A binder at this site on a ricin B lectin domain-containing protein from Nonomuraea faced a mixed chemical problem. Its strands and loops placed charged arginines and polar threonines beside tryptophan rings and a leucine. Covering nonpolar surface is generally rewarding, but any polar group buried along with it needs a partner to replace the water it loses.

The target sequence was: MLERVLTMTVATAATLALAAAPARAGDGPWEKARYDAREGSVLVDADRKRITVCDKLRDGTAVRAEYTTTRDQAWTAQAPQGGCRTRRTWLTRITGFRLCTGHLNLGRIAWDGCRHRVKTPDSGRARHHRPFGGSPGE

The starting nanobody was: QVQLQESGGGLVQPGGSLRLSCAASGFTVRNYAMSWVRQAPGEGREWVSSIFAKGGYTYYADSVKGRFTIARDNVKNTLYLLMDSLKSDDTAVYYCARHEGEPEFSSWGQGTQVTVSS

Here is the predicted structure of the unmutated complex.
């Protein structure tokens, strides 16, 4: 007997929550980039140096941001249940992100998938920040 | 069970060289951004050098640029700091650290003492 359709039916209902409007960088060059869904949200500050991921539900839904930075680096930040987590960049700037969701299964997180990637174009003014001394690797 | 164990510190004369090692277990060094951070007596921790996971980009504090080299050996699962032209200002406990985010660290080693006698 297949463990079939119950899981898929629940996933379909979660898919309808994707109707939350995808956030883009706003009309101005200094706007935050935000993506907001039923399960959680992601916010990247205008200077592209800070990302905050929040879990909106306290029901065992897991939420993380997968994000990219300049110099082709990739990171994740997982929100605590019902709370938020902030990560900063230092030498790089955030170039895009996606919200990913999962659920607890037998004490482990089974990741269900990710929403579309939101691009976070670089802000010209953010170039006033100097990183700690360093050069590109060889 | 992530563990980091530094070694290779010691007493050295100014102008001398040392190689620090950081043996890692419970994770693959190649897959994580890694750093060396040092702490002199009575001071806060000072970032020394980093190597990124993807692309292997390396970065150095201005105070050590041109003298120190960060490297990793994926076969031995070990991070290195090659220190040349050592100065008394380099005297510190040197820590190996694994990144959780770019400025955020999830794991630290116990440190190894480097002493440069004047």
């Amino acid at each position: 007997m297949l463990e079939r359709v119950l899981t898929m039916t629940v996933a379909t209902a979660a898919t309808l929550a994707l109707a939350a409007a995808p956030a883009r960088a706003g009309d101005g060059p200094w706007e935050k980039a935000r993506y907001d869904a039923r399960e959680g949200s992601v916010l990247v500050d205008a200077d592209r140096k800070r990302i905050t991921v929040c879990d909106k539900l306290r029901d065992g839904t897991a939420v993380r941001a997968e994000y990219t930075t300049t110099r082709d680096q990739a990171w994740t930040a997982q929100a605590p249940q019902g709370g938020c987590r902030t990560r900063r960049t230092w030498l790089t700037r955030i170039t895009g992100f996606r919200l990913c969701t999962g659920h607890l299964n037998l004490g482990r997180i089974a990741w269900d998938g990710c929403r579309h990637r939101v691009k976070t174009p670089d802000s010209g003014r953010a170039r006033h920040h100097r990183p700690f001394g360093g050069s590109p690797g060889e | 069970q992530v563990q980091l164990q530094e070694s290779g510190g010691g007493l050295v004369q100014p102008g001398g060289s040392l190689r620090l090692s950081c043996a890692a277990s419970g994770f693959t060094v190649r897959n994580y951004a890694m750093s060396w951070v040092r702490q002199a007596p009575g001071e806060g921790r000072e970032w020394v050098s980093s190597i990124f996971a993807k692309g292997g980009y390396t970065y150095y504090a201005d105070s050590v640029k041109g003298r120190f080299t960060i490297a990793r050996d994926n076969v031995k699962n070990t991070l290195y700091l090659l220190m040349d032209s050592l100065k008394s200002d380099d005297t510190a406990v040197y820590y190996c650290a694994r990144h959780e985010g770019e400025p955020e660290f999830s794991s630290w080693g116990q440190g190894t003492q480097v002493t440069v006698s004047s």

Residues were numbered sequentially along each chain, without an antibody numbering scheme. Every structure here was predicted, and every binding outcome was computed from those structures rather than measured. Each mutant was made from the best design so far and compared with it, and all mutations were in the binder.

The first mutation was E102G, in CDR3. E102 lay against the target loop from T89 to T92, hydrogen bonding to the backbone of W90, L91 and T92 and to the T92 side chain. Predicted affinity was far lower, and the mutant had no reliable binding pose. Glycine probably left that loop without its polar partner while also making CDR3 more flexible.

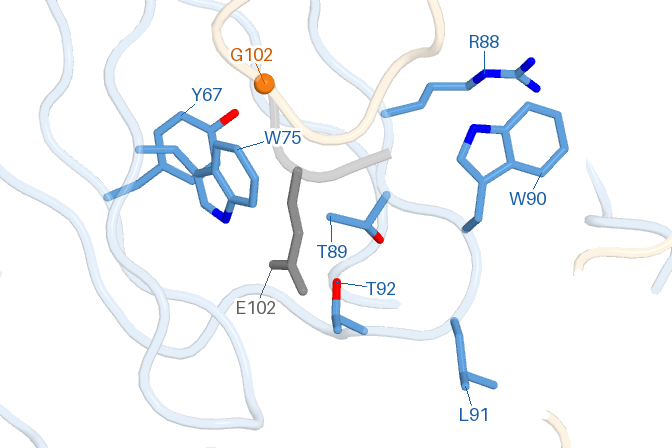
E102G, with the old residue in gray, the new in orange, and target residues including W90, L91 and T92 in blue. In every panel, a dashed line is a polar contact in that particular model; the text counts only contacts that most of the models share.

Y57T shortened a CDR2 tyrosine that only grazed target R71 and Q73. This was predicted to be deleterious. The mutant could not be placed with confidence, and such light contacts did not readily explain the loss.

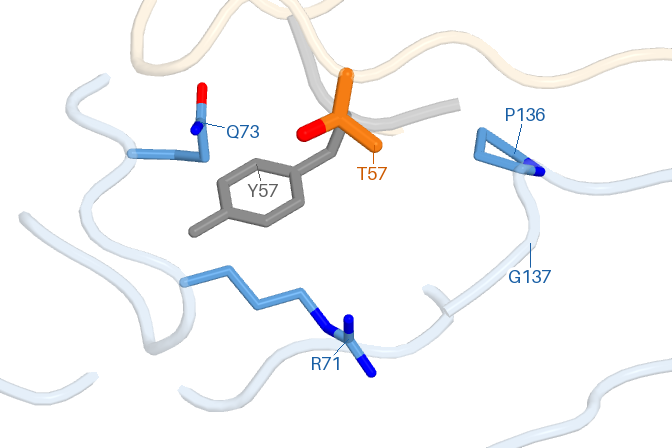
Y57T near target R71, Q73, P136 and G137.

T58Q and Y59E were introduced together in CDR2. T58 had no consistent contact with the target, whereas Y59 hydrogen bonded to target R71 and rested on L91. The pair was computed to be unfavorable, with no dependable pose. Although glutamate could in principle pair with arginine, it would cover a leucine poorly. That was a plausible cause, but the two mutations were not separated.

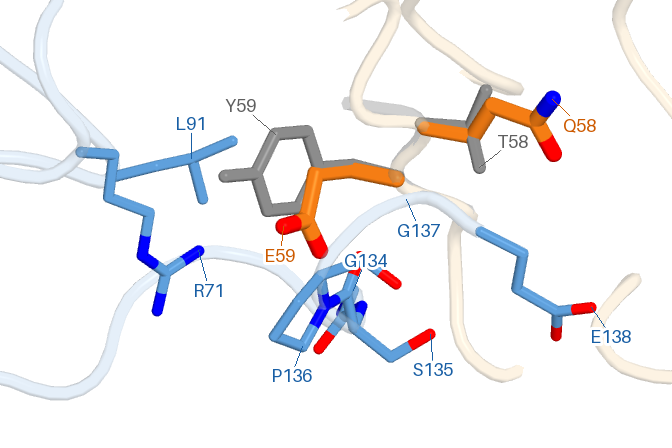
T58Q and Y59E laid onto the earlier design's pose, near target R71 and L91.

P103Y replaced a CDR3 proline that sat against target R88, T89 and W90. The mutation was predicted to be beneficial and was carried forward. Tyrosine met the same residues in a shifted pose, and binder E104 gained a salt bridge to target R87. The larger side chain may have covered this patch better, or removing proline's backbone constraint may have let the neighboring glutamate reach its partner.

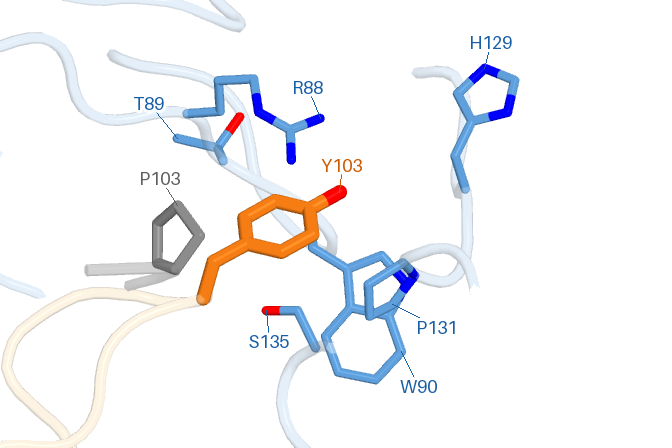
P103Y beside target R88, T89 and W90.

Y59Q changed only the CDR2 tyrosine that hydrogen bonded to target R71 and leaned on L91. It was predicted to be strongly harmful, and no convincing pose emerged. Glutamine can form hydrogen bonds but has no ring. Together with the earlier glutamate mutant, this suggested that the aromatic surface against L91 mattered.

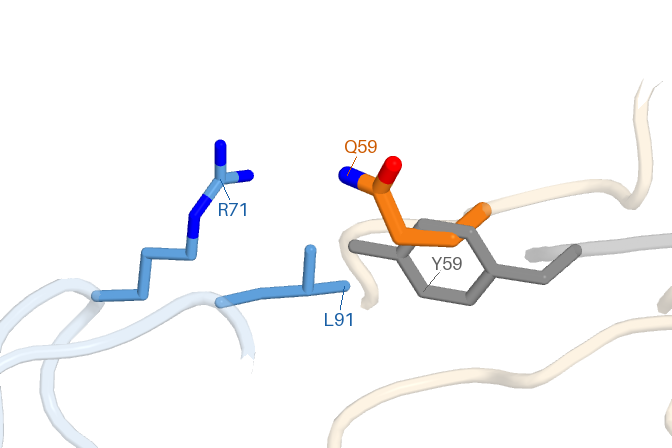
Y59Q beside target R71 and L91.

The next mutant combined A53S with Y103P. In CDR2, A53 made a backbone hydrogen bond to target Q73, while in CDR3, Y103 covered target R88, T89 and W90. The combination was computed to be highly unfavorable, and its placement was uncertain. Restoring proline presumably gave up the earlier gain, though serine may have added a cost of its own.

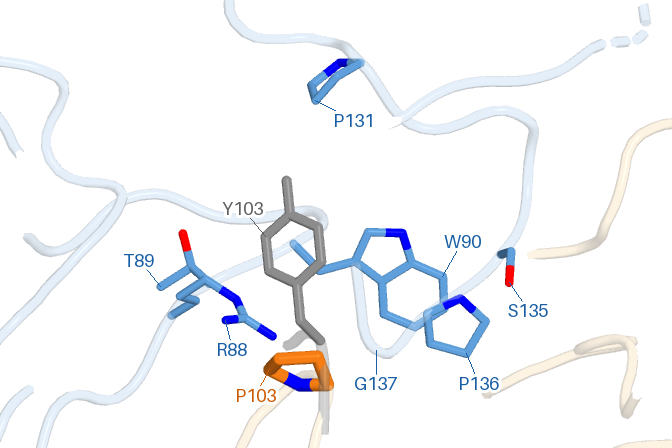
Y103P near target R88, T89 and W90.

F52I was paired with E104R. F52, in CDR2, contacted target R71, Q73, L91 and T92, and E104, in CDR3, lay against target R87 in a salt bridge. Predicted affinity fell sharply, leaving no trustworthy pose to inspect. The charge reversal probably set arginine against arginine, and isoleucine may have fitted poorly where the ring had been. Either could have accounted for the result.

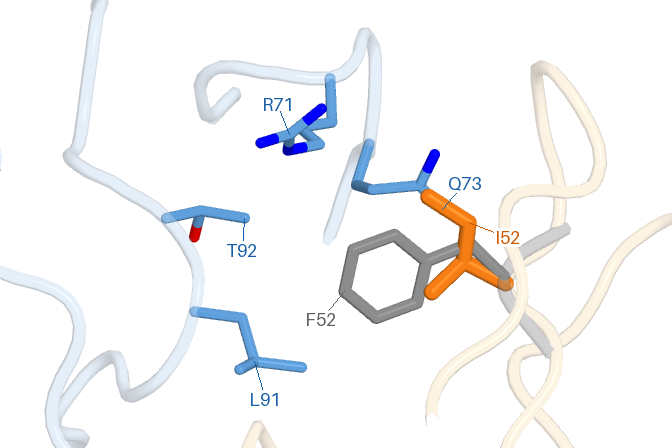
F52I laid onto the earlier design's pose, with target R71, Q73, L91 and T92.

G101I and Y103W enlarged two CDR3 residues. G101 had only brushed target W75, while Y103 rested on target R88, T89 and W90. Together they were predicted to be severely deleterious, and the binder found no well-defined pose. Added bulk on both sides of binder E102 may have disturbed its hydrogen bonds, or the loop may have needed a backbone shape that glycine adopts easily.

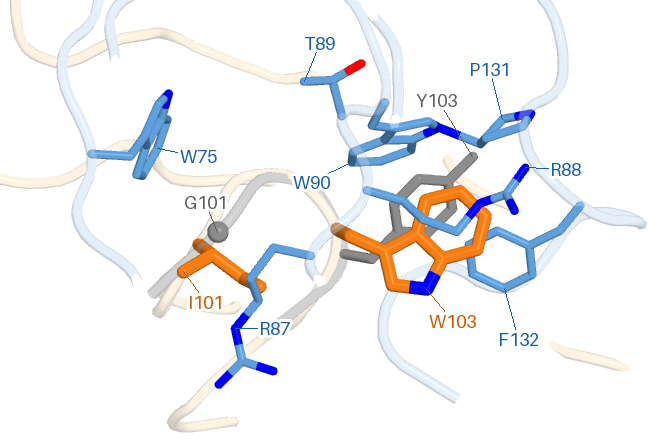
G101I and Y103W near target W75, R87, R88 and W90.

F52M exchanged the CDR2 ring that touched target R71, Q73, L91 and T92 for a flexible thioether chain. Predicted affinity was much lower, with no reliable pose. Because methionine is also nonpolar, hydrophobicity alone seemed insufficient here, and side-chain shape probably counted.

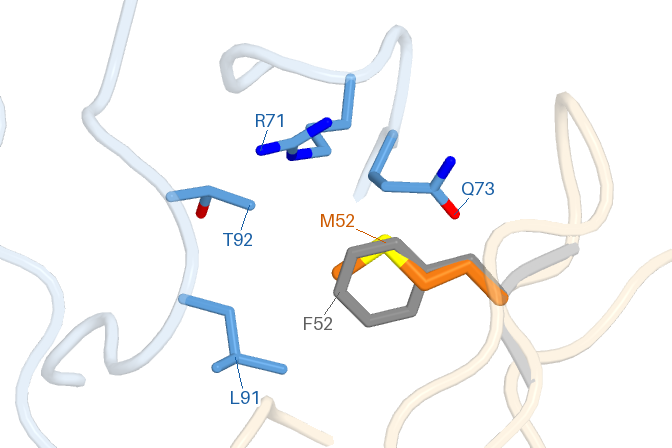
F52M superposed on the earlier design's pose, beside target R71, Q73, L91 and T92.

A33M lengthened a CDR1 alanine that scarcely reached target W75. This mutation was predicted to be helpful, and it joined Y103 in the best design so far. Methionine settled against W75, and binder E102 gained a hydrogen bond from its backbone to target W90. The longer chain likely filled space beside the indole ring, a good partner for polarizable sulfur.

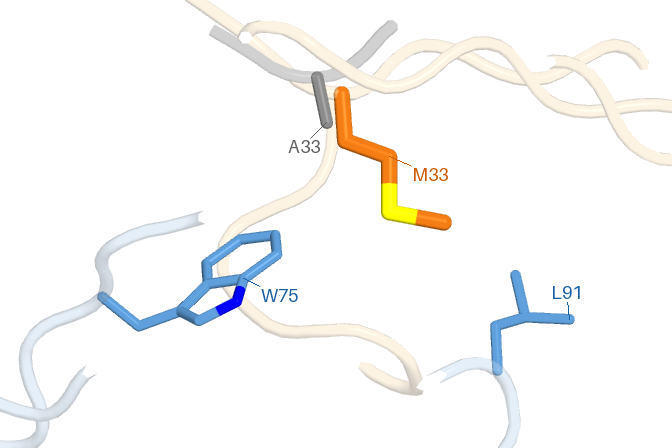
A33M near target W75 and L91.

M33I put a branched side chain in place of the methionine lying on target W75. The change was computed to be very unfavorable, and the complex could not be modelled with confidence. Isoleucine is shorter and branches next to the backbone, so it may have crowded its neighbors without reaching the ring. That would explain why even the smaller alanine had been tolerated.

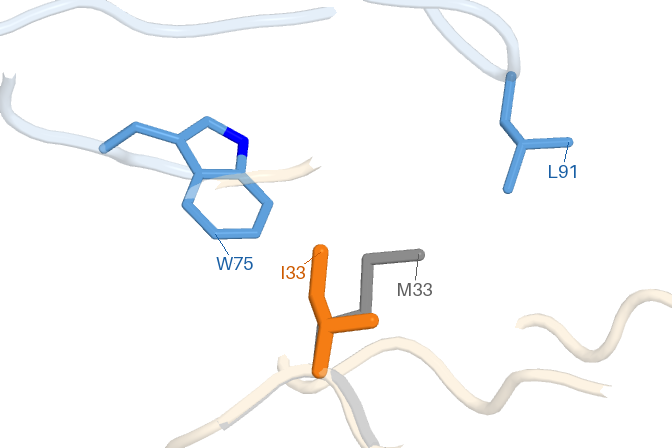
M33I laid onto the earlier design's pose, near target W75 and L91.

T58R added a positive charge at a CDR2 position with no lasting target contact. It was predicted to be neutral and was not kept. Arginine found no steady partner either. Elsewhere, binder K54 lost its contacts with target D72 and Q73, and binder E102 lost its backbone's hydrogen bond to target W90 but gained a bond to the backbone of T92. Position 58 apparently lay outside the working interface.

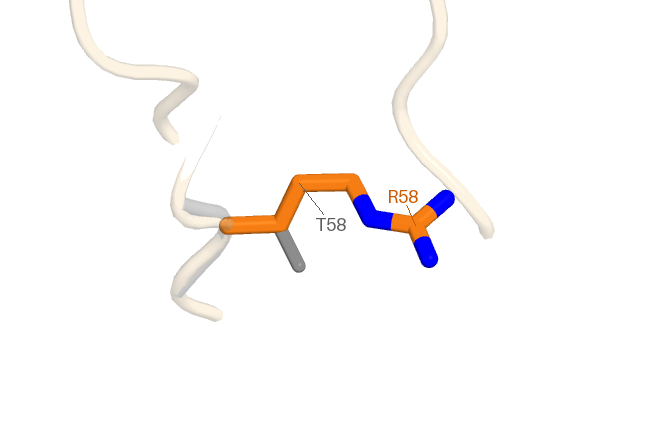
T58R with the old binder laid onto the new pose and no target residue close enough to draw.

Y57D placed an acid where the CDR2 tyrosine now rested on target R71. Predicted affinity was about the same, so tyrosine stayed. Aspartate formed a salt bridge with R71, while binder K54 lost its contacts with target D72 and Q73, and binder E102 its backbone's bond to target W90. The charge pair may have offset these losses and that of the ring, something the uncharged threonine tried earlier could not offer.

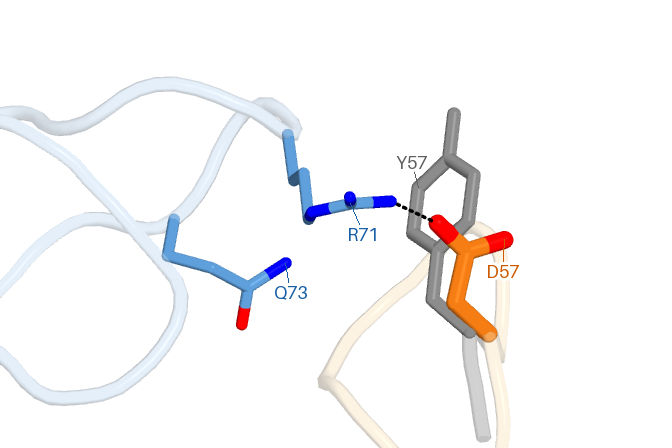
Y57D beside target R71 and Q73.

F52M was then combined with G101R. As before, F52 touched target R71, Q73, L91 and T92, and G101 made only glancing contact with target W75. This mutant was predicted to be harmful. In a shifted pose, M52 touched just Q73 and L91, and R101 lay against target R87, bringing like charges together. Binder M33, E102 and Y103 gained contacts, but binder E100 lost its salt bridge to R87, H99 its contact with W75, and Y59 its hydrogen bond to R71. Repulsion and a poorer fit at position 52 could both have contributed.

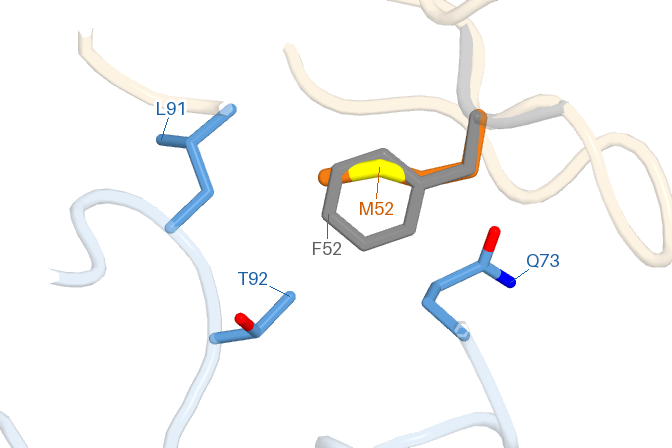
F52M near target Q73, L91 and T92, with the old binder laid onto the new pose.

F52L and Y103L turned two aromatic residues into leucines. F52 had contacted target R71, Q73, L91 and T92, and Y103 target R88, T89 and W90. Predicted affinity was higher, and both mutations were carried forward. The pose shifted, leaving L52 on R71 and Q73, and L103 on R88 and W90. Binder E102 gained a hydrogen bond to the backbone of target T92, while binder K54 let go of target D72 and Q73. Less bulk may have allowed the binder to seat better against the target loop, even though each leucine touched fewer residues.

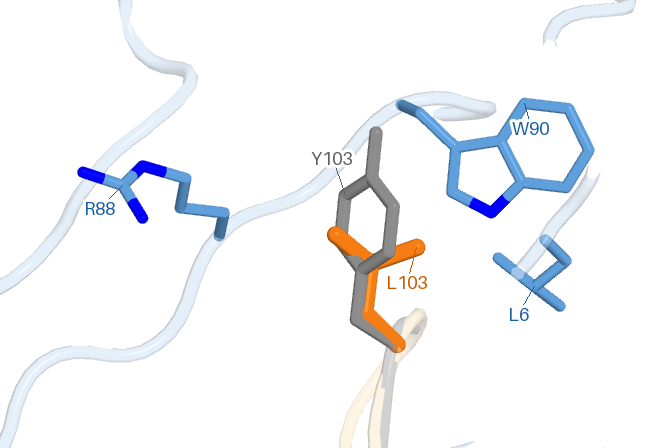
Y103L near target L6, R88 and W90, with the old binder laid onto the new pose.

L103Y restored tyrosine where leucine lay on target R88 and W90, leaving binder L52 in place. The reversal was predicted to be harmless but offered no advantage, so leucine was retained. Tyrosine regained contact with target T89 as the pose moved again. Since the two residues served about equally at position 103, the preceding gain probably came from F52L. Leucine, like phenylalanine, branches one carbon farther out than isoleucine, and it is less flexible than methionine, so it may have kept a suitable shape in a smaller volume.

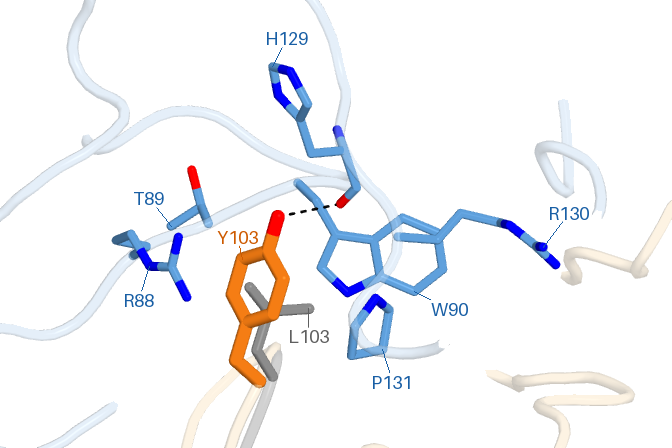
L103Y beside target R88, T89 and W90, with the old binder superposed on the new pose.

T58R was next paired with H99T. T58 still lacked a regular target partner, whereas H99, in CDR3, lay against target W75. The pair was computed to be strongly unfavorable. R58 made no stable contact, and T99 hardly reached W75. In the altered pose, binder framework residue W47 moved from target W90 to L91, and binder L103 from target R88 to L91. As T58R alone had been neutral in an earlier design, losing the histidine ring was the likelier cause.

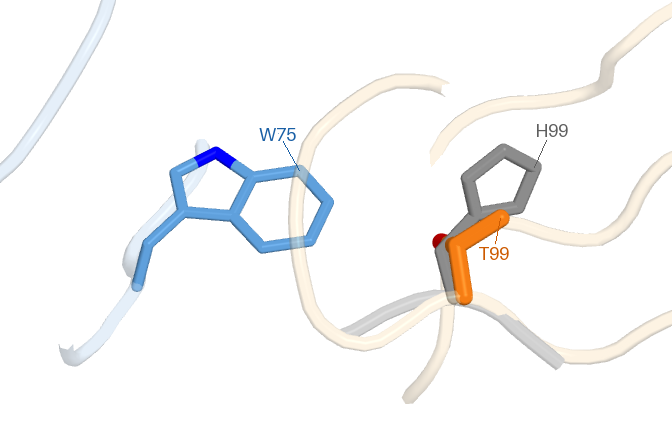
H99T beside target W75.

E100D and E102A shortened two CDR3 glutamates. E100 formed a salt bridge with target R87. E102 touched target W75 and the loop from T89 to T92, hydrogen bonding to that loop's backbone and to the T92 side chain. The mutant was predicted to be highly deleterious and had no credible pose. The resemblance to E102G pointed to the missing carboxylate at position 102, although aspartate's shorter reach toward R87 may also have mattered.

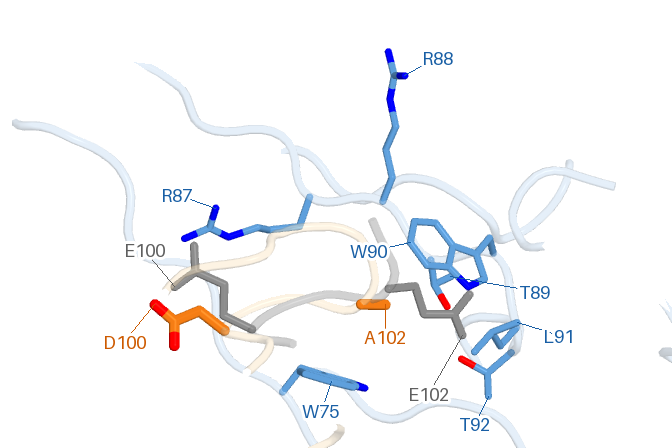
E100D and E102A with target W75, R87, W90, L91 and T92.

The best design overall carried A33M, F52L and P103L relative to the start. Its predicted affinity was far higher, and its interface was modelled with confidence.

Its sequence was: QVQLQESGGGLVQPGGSLRLSCAASGFTVRNYMMSWVRQAPGEGREWVSSILAKGGYTYYADSVKGRFTIARDNVKNTLYLLMDSLKSDDTAVYYCARHEGELEFSSWGQGTQVTVSS

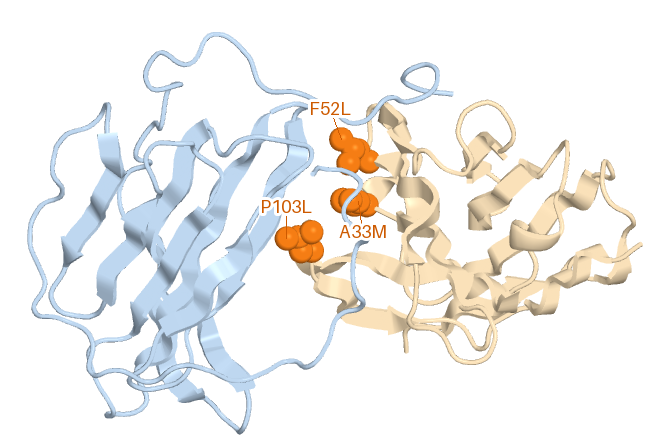
The whole final complex, with the target in pale blue, the binder in pale orange, and side chains that differ from the start as orange spheres.

The predictions favored a binder anchored by glutamate at position 102, hydrogen bonding to the target loop from W90 to T92, with glutamates at 100 and 104 paired with target R87. Around these polar contacts, they favored methionine at 33 and histidine at 99 against target W75, tyrosine at 59 on target L91, and leucine at 52 beside target R71 and Q73. Either leucine or tyrosine at 103 suited target R88 and W90, with binder W47 also covering W90. Position 57 accepted tyrosine or aspartate facing target R71, and position 58 tolerated arginine.

The changes to avoid, according to the same predictions, were removing the carboxylate at 102, replacing the ring at 59 or probably at 99 with a smaller polar group, and using isoleucine at 33, methionine at 52, threonine at 57 or proline at 103. Positive charge near target R87 also looked unfavorable, though it was only tried alongside other mutations.